# Fitting a nanobody to a CesT family chaperone

A binder at this site faces a mixed surface: greasy side chains on helices and a strand, interspersed with polar groups that need hydrogen-bond partners once water is displaced. The target is a Tir chaperone (CesT) family protein from Succinivibrio dextrinosolvens.

Target sequence: MENLKYQEYLQLLGKNLGLDLSFDENNVCEILVNSNDVVDIVANPDDHNLILSSVIAPDLPDPVSYSVIIDILDLALGPVLTRGGNCPVVGRDPENGMLVLYQVCTEAFIDNGFLPDIFMDFFKFKLSISQHLEKNAAKESSDKPAWIVTA

Starting nanobody: QVQLVESGGGSVQAGGSLRLSCAASGQTGVLLGRGWFRQAPGKEREGVAALDVFEGSTYYADSVKGRFTVSLDNAKNTVYLQMNSLKPEDTALYYCAASSEYSTEGLNPSSYQYWGQGTQVTVSA

Modelled complex:
């Protein structure tokens, strides 16, 4: 029953995006956007939510500059100040060092909203962060580091 | 494999209307841009109308503004080009195109990775 509900959420999103979407055996659906950008959707029916996740930067330099850290912190606070709960959050995955954008979407939030709009807003924010960080990386150095991912 | 199939072309008298359709299928990722291009004999391919699926913005060549309208039906994954007040100068092979990448240059053919085979529009004087 709960899996059927999550498949219905995903099918509505797929219809809106022109894609045939399904969850894999790990309850993950991978959506390719903008050639190199992936948004993962993870269903957690037992916890009554789903998670949108996307990589902002697949790795960070060692060492990372202070200005890059400050930009990340400043950008991360924006959605919290304007949206409150169920907002996108920026974090670093400790297993692989990736900078990720993720958003926990409760069933109540999804049921009151429209998942395609939530998805598009999530990706718009991801793109804006990526573009901002690329712009700042160009200011810090005339040499563009190989680790910086452009959207 | 992304496939784009145009339909709706044909012959019409000047002042008439046609509606072109372009159905997309086989995509593995989101198509962020949809566009219409045309090529008249002996001329370069030119952008006619485009839609930015990401922002919802539409773009038109100056020669067609006010006469042509691009729209998208997400449920059918189909983009349309409504062509009104057609002129003989609009005679061309019309192509639809799609992009899997965000671009601010929707009327630039280099922004598009996927192309249809084209549908002929002929406008008689």
């Amino acid at each position: 029953m709960e899996n059927l509900k999550y498949q219905e959420y995903l099918q509505l999103l797929g219809k809106n995006l022109g894609l045939d979407l399904s969850f894999d055996e790990n309850n993950v659906c991978e959506i390719l956007v903008n050639s190199n950008d992936v948004v993962d959707i993870v269903a957690n029916p037992d916890d009554h939510n789903l998670i949108l996740s996307s990589v902002i930067a697949p790795d960070l330099p060692d060492p990372v500059s202070y200005s890059v850290i400050i930009d990340i912190l400043d950008l991360a606070l924006g959605p919290v100040l304007t949206r409150g709960g169920n907002c996108p959050v920026v974090g670093r995955d400790p297993e692989n060092g990736m900078l990720v954008l993720y958003q926990v979407c409760t069933e109540a939030f999804i049921d009151n909203g429209f998942l395609p709009d939530i998805f598009m807003d999530f990706f718009k924010f991801k793109l804006s962060i990526s573009q901002h960080l690329e712009k700042n990386a160009a200011k810090e150095s005339s040499d563009k580091p190989a680790w910086i991912v452009t959207a | 494999q992304v496939q784009l199939v145009e339909s709706g072309g044909g012959s019409v008298q000047a002042g008439g209307s046609l509606r072109l359709s372009c159905a997309a299928s086989g995509q593995t990722g989101v198509l962020l841009g949809r566009g219409w291009f045309r090529q008249a004999p002996g001329k370069e391919r030119e952008g006619v109308a485009a839609l930015d699926v990401f922002e919802g913005s539409t773009y038109y060549a100056d020669s067609v503004k006010g006469r042509f309208t691009v729209s998208l039906d997400n449920a059918k994954n189909t983009v349309y080009l409504q062509m009104n007040s057609l002129k003989p100068e609009d005679t061309a092979l019309y192509y639809c195109a799609a992009s899997s990448e965000y671009s601010t240059e929707g009327l630039n053919p280099s922004s598009y990775q996927y192309w249809g085979q084209g549908t002929q529009v002929t406008v008689s004087a």

All structures and binding effects here are computed predictions, not experimental findings. Numbering is sequential along each chain rather than by an antibody scheme. Each variant is built on and compared with the incumbent, the best design so far.

## G29D+L32I

Problem: In the binder's CDR1, G29 grazes target L19 and L32, while binder L32 rests against target V33 and N34. What do aspartate and isoleucine do here?

Solution: They bring a large predicted loss and are dropped. The variant cannot be placed reliably, so contacts offer no explanation.

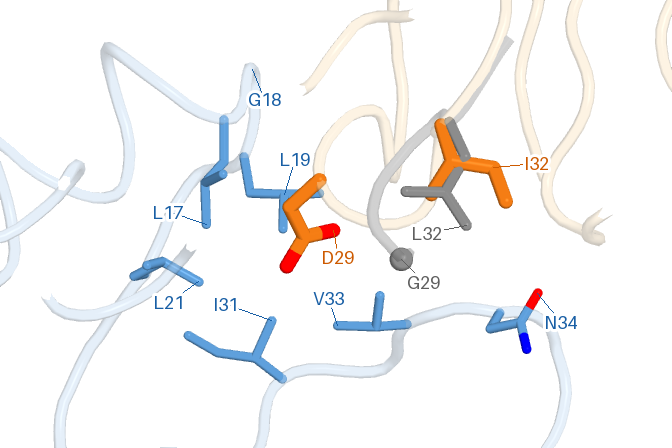
G29D+L32I is overlaid on the incumbent's pose near target L19, V33 and N34, with old side chains gray, new ones orange and target residues blue. Dashes in these pictures mark polar contacts in a single prediction; a bond that most other predictions lack is treated as absent in the text.

## G29I+E101L

Problem: Binder G29 skims target L19 and L32, and E101 in CDR3 hydrogen-bonds to target S35. What if both become hydrophobic?

Solution: The variant underperforms in silico and is discarded. Its pose is uncertain. Leucine cannot make glutamate's side-chain hydrogen bond, but this pair alone cannot assign blame.

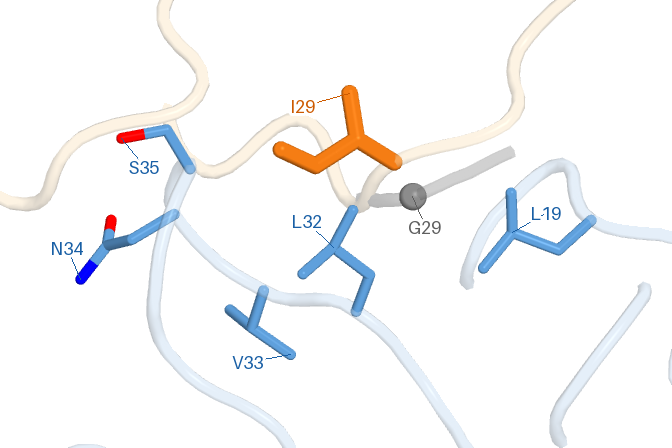
G29I is shown with target L19, L32 and S35.

## G29N+S100I

Problem: Binder G29 lies by target L19, while S100 in CDR3 pairs its backbone with target N34 and S35 and also hydrogen-bonds to S35. How does G29N+S100I fare?

Solution: It is predicted to bind far more weakly, so the incumbent stays. No dependable pose emerges; branched isoleucine might disturb the backbone pairing.

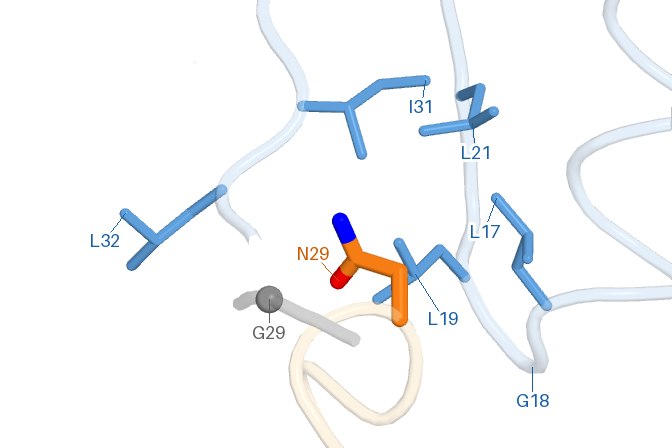
G29N is overlaid on the incumbent's pose near target L19 and L32.

## Q27E+G29R

Problem: In CDR1, Q27 hydrogen-bonds to the target's L17 backbone and touches its G18 and L19; binder G29 brushes the same L19. What follows from charging both positions?

Solution: A predicted loss follows, and neither mutation is kept. The pose is unresolved, though glutamate cannot donate a hydrogen bond as glutamine can, which may contribute.

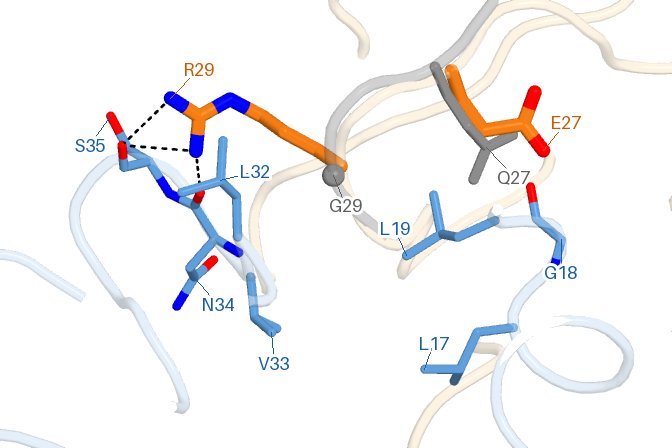
Q27E+G29R appears with target L17, G18 and L19.

## V30F+L32I

Problem: V30 in CDR1 sits against target L17 and V33 and pairs its backbone with target L32. Binder L32 meets target V33 and N34. How do phenylalanine and isoleucine compare?

Solution: This variant is expected to be a much weaker binder and is set aside. Without a trustworthy pose, crowding by phenylalanine is only a possibility.

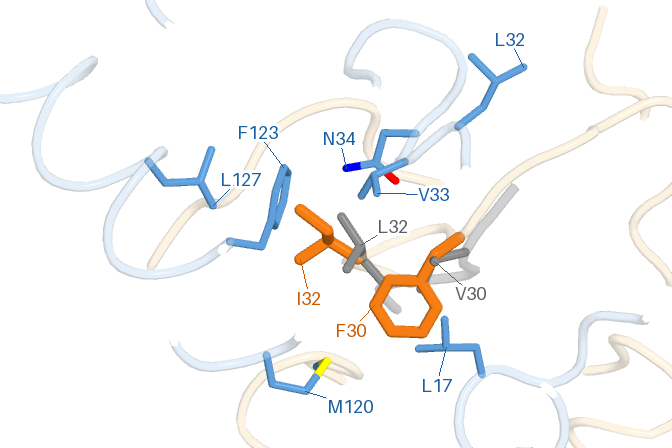
V30F+L32I is shown with target L17, V33 and N34.

## G29N+V30Y

Problem: Binder G29 hardly meets the target, whereas V30 nestles against target L17 and V33. What happens with asparagine and tyrosine?

Solution: The pair is predicted to destabilize the complex greatly and is dropped. Placement is uncertain, but position 30 may lack room for a ring.

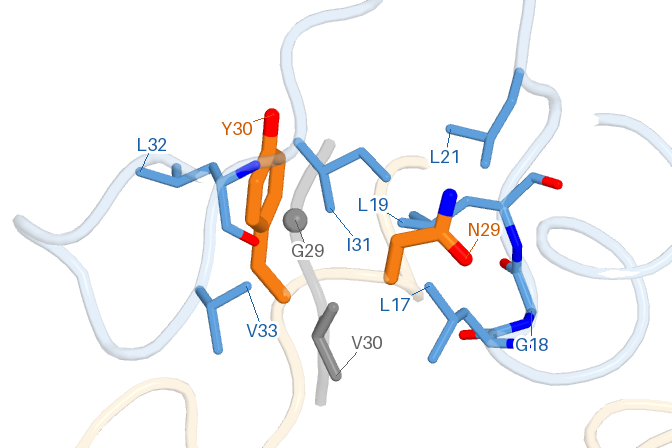
G29N+V30Y is overlaid on the incumbent's pose near target L17, L32 and V33.

## G29Y+E55Y

Problem: Binder G29 grazes target L19 and L32, and E55 in CDR2 just reaches target K124. What do two tyrosines do?

Solution: The variant underperforms badly in silico, leaving the incumbent in place. No reliable pose distinguishes between added bulk and lost negative charge as causes.

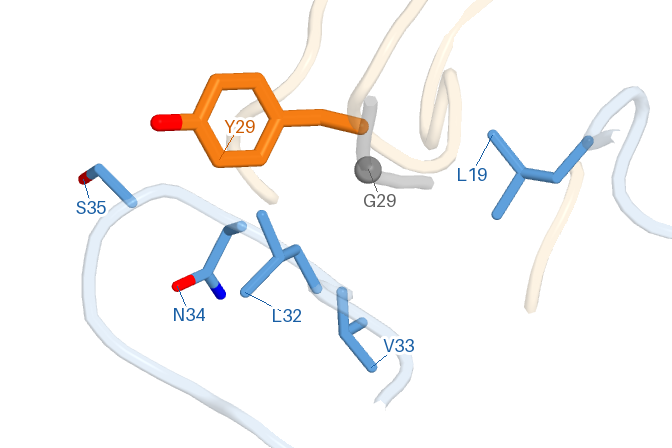
G29Y appears with target L19, L32 and V33.

## V30I+L32Y

Problem: Binder V30 touches target L17 and V33, and binder L32 touches target V33 and N34. What if both grow?

Solution: Predicted binding is essentially unchanged, and the incumbent stays. I30 keeps valine's contacts and adds target I31 and F119. Y32 hydrogen-bonds to the target's V33 backbone and reaches its F123. Losses elsewhere, including binder S100's backbone bond to target S35, may offset these additions.

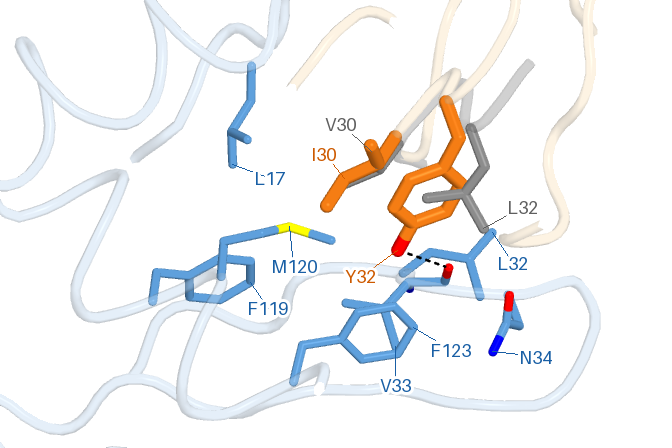
V30I+L32Y is shown with target V33, F119 and F123.

## T28S+V30K

Problem: In CDR1, T28 skims target L19 and L32, and V30 lies against target L17 and V33. How do serine and lysine fare?

Solution: The predicted loss is large, and both are discarded. No pose is dependable, but burying lysine's charge among hydrophobic residues is plausibly costly.

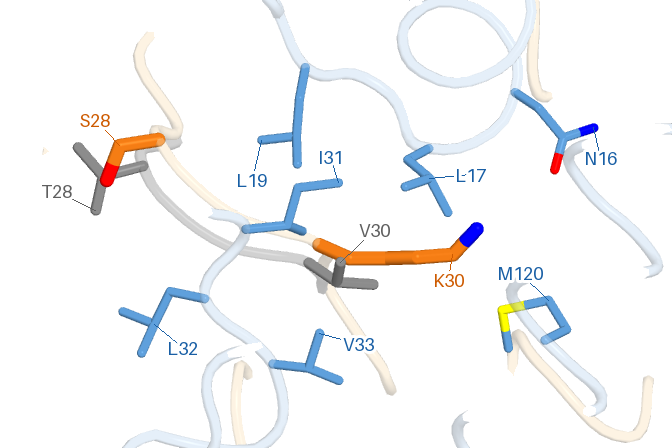
T28S+V30K is overlaid on the incumbent's pose near target L17, L19 and V33.

## G29I

Problem: Binder G29 makes only glancing contact with target L19 and L32. What does isoleucine do alone?

Solution: The variant is predicted to bind more tightly and becomes the incumbent. I29 lies against target L32, V33 and S35, probably covering surface that glycine leaves open. This implicates E101L in the earlier G29I+E101L loss.

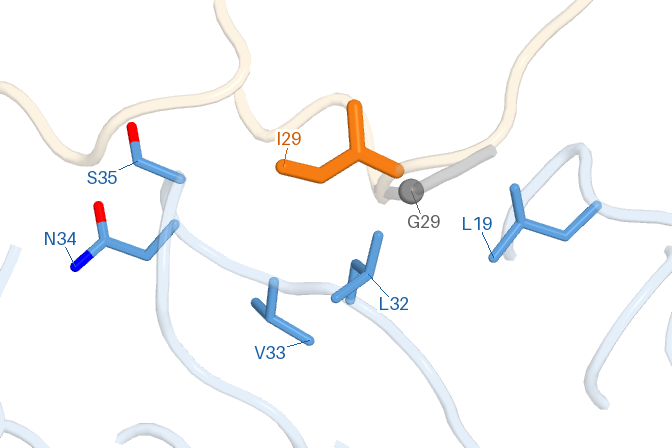
G29I appears with target L32, V33 and S35.

## S100F

Problem: Binder S100 pairs its backbone with target N34 and S35. What does phenylalanine change?

Solution: It is predicted to destabilize the complex and is not kept. F100 touches target S35 without the backbone bonds, and binder Y102 loses contact with target L127. The ring probably shifts CDR3.

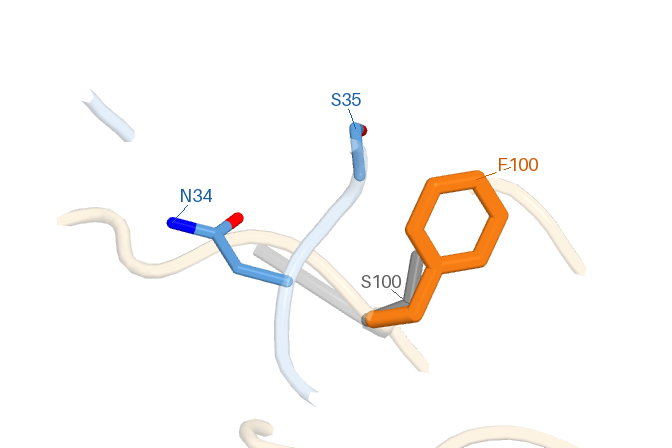
S100F is shown with target N34 and S35.

## V53L+F54L

Problem: In CDR2, V53 has no steady contact, while F54 covers target M120, F123, K124 and L127, its backbone hydrogen-bonding to K124. What if both become leucine?

Solution: The variant outperforms the incumbent in silico and replaces it. L53 grazes target M120; L54 retains target M120, K124 and the hydrogen bond. Leucines may fit this helix more comfortably, though neither mutation is isolated.

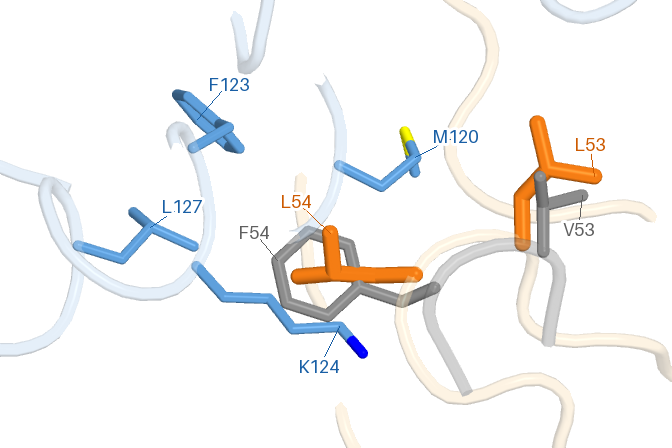
V53L+F54L appears with target M120, F123 and K124.

## L32R+S100A

Problem: Binder L32 rests on target V33 and N34, and binder S100 bonds to the backbone of target N34 and S35. How do arginine and alanine compare?

Solution: Much weaker binding is predicted, so the incumbent stands. The pose is unresolved; a charge beside target V33 is one possible cause.

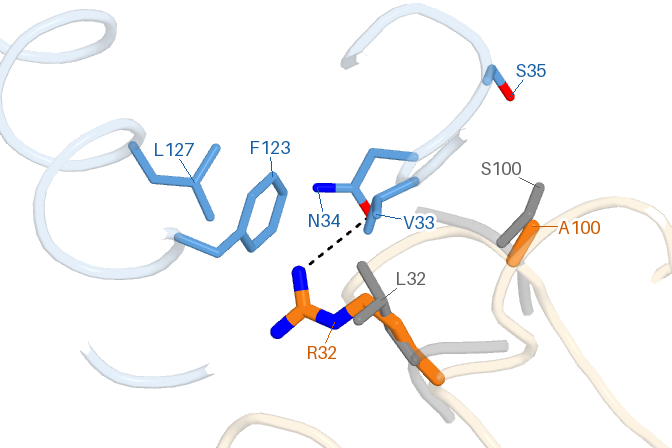
L32R+S100A is shown with target V33, N34 and S35.

## L32W+E105D

Problem: Binder L32 contacts target V33 and N34, while E105 in CDR3 has no steady target partner. What do tryptophan and aspartate bring?

Solution: They bring a predicted gain, and both are carried forward. W32 spans target V33, M120 and F123, and binder L53 settles against M120. A ring bridging strand and helix is a plausible reason, although E105D may contribute.

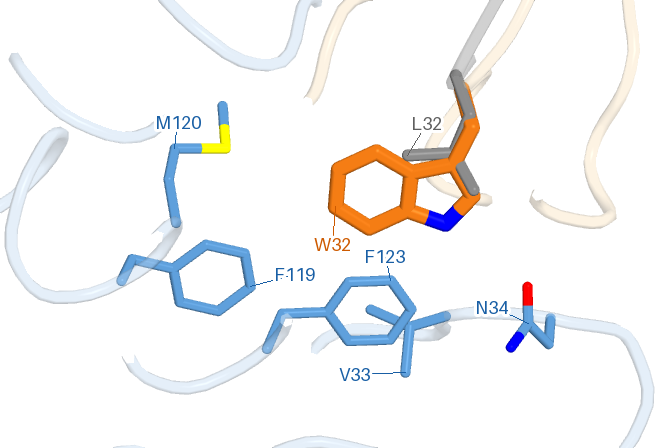
L32W appears with target V33, M120 and F123.

## R34K+G106L

Problem: Neither R34 in CDR1 nor G106 in CDR3 consistently touches the target. What comes of lysine and leucine?

Solution: The variant is expected to be a stronger binder and becomes the incumbent. Neither new residue makes steady target contact, so contacts leave the gain unexplained.

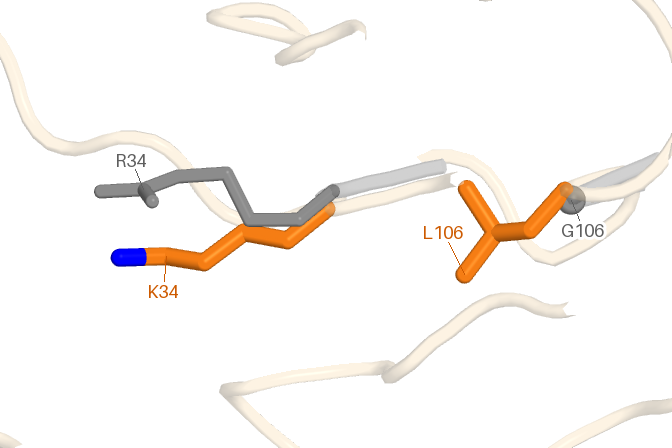
R34K+G106L is shown with no target residue close enough to draw.

## W32I+Y102T

Problem: Binder W32 touches target V33, M120 and F123 and now hydrogen-bonds to V33's backbone. Y102 in CDR3 meets target L127, its backbone bonding to target N34. What if both rings give way to smaller, branched side chains?

Solution: A large predicted loss results, and the incumbent stays. I32 contacts only target N34, T102 merely grazes the target, and both hydrogen bonds vanish. The shorter residues probably cannot span strand and helix, though their effects are not separated.

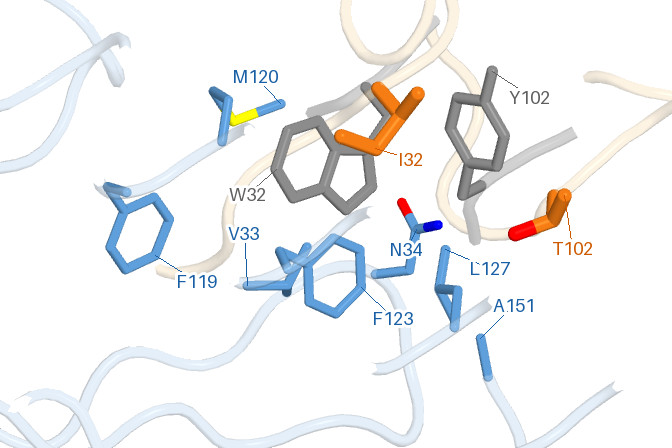
W32I+Y102T appears with target V33, N34, F123 and L127.

## What this target wants

The best design carries G29I+L32W+R34K+V53L+F54L+E105D+G106L. It has a confidently modelled interface and is predicted to bind far more tightly than the start.

Final nanobody: QVQLVESGGGSVQAGGSLRLSCAASGQTIVLWGKGWFRQAPGKEREGVAALDLLEGSTYYADSVKGRFTVSLDNAKNTVYLQMNSLKPEDTALYYCAASSEYSTDLLNPSSYQYWGQGTQVTVSA

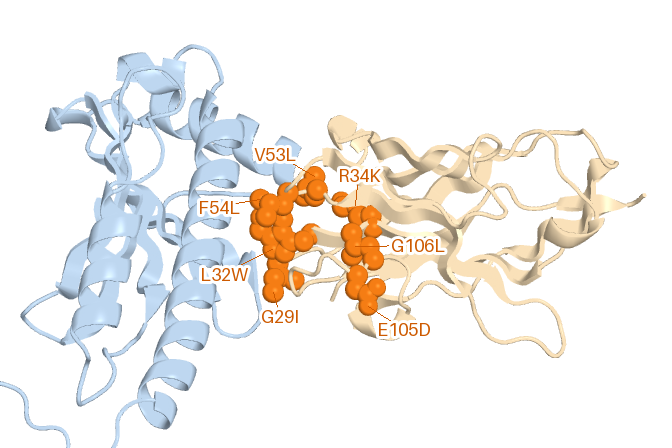
The final complex shows the target in pale blue, the binder in pale orange and the mutated side chains as orange spheres.

The predictions favor a hydrophobic CDR1 along the target's strand: isoleucine at 29, a compact aliphatic residue at 30 with its backbone paired to target L32, and tryptophan at 32 reaching target M120 and F123. Binder L54 and Y102 cover more of that helix. Polar anchors surround this core: binder Q27 bonds to the target's L17 backbone, E101 to target S35, and E55 forms a salt bridge with target K124.

The predictions disfavor phenylalanine at binder position 100 and leucine at 101. On the weaker evidence of paired mutations, they also discourage rings or lysine at 30, isoleucine or arginine at 32, and charged, amide or tyrosine side chains at 29.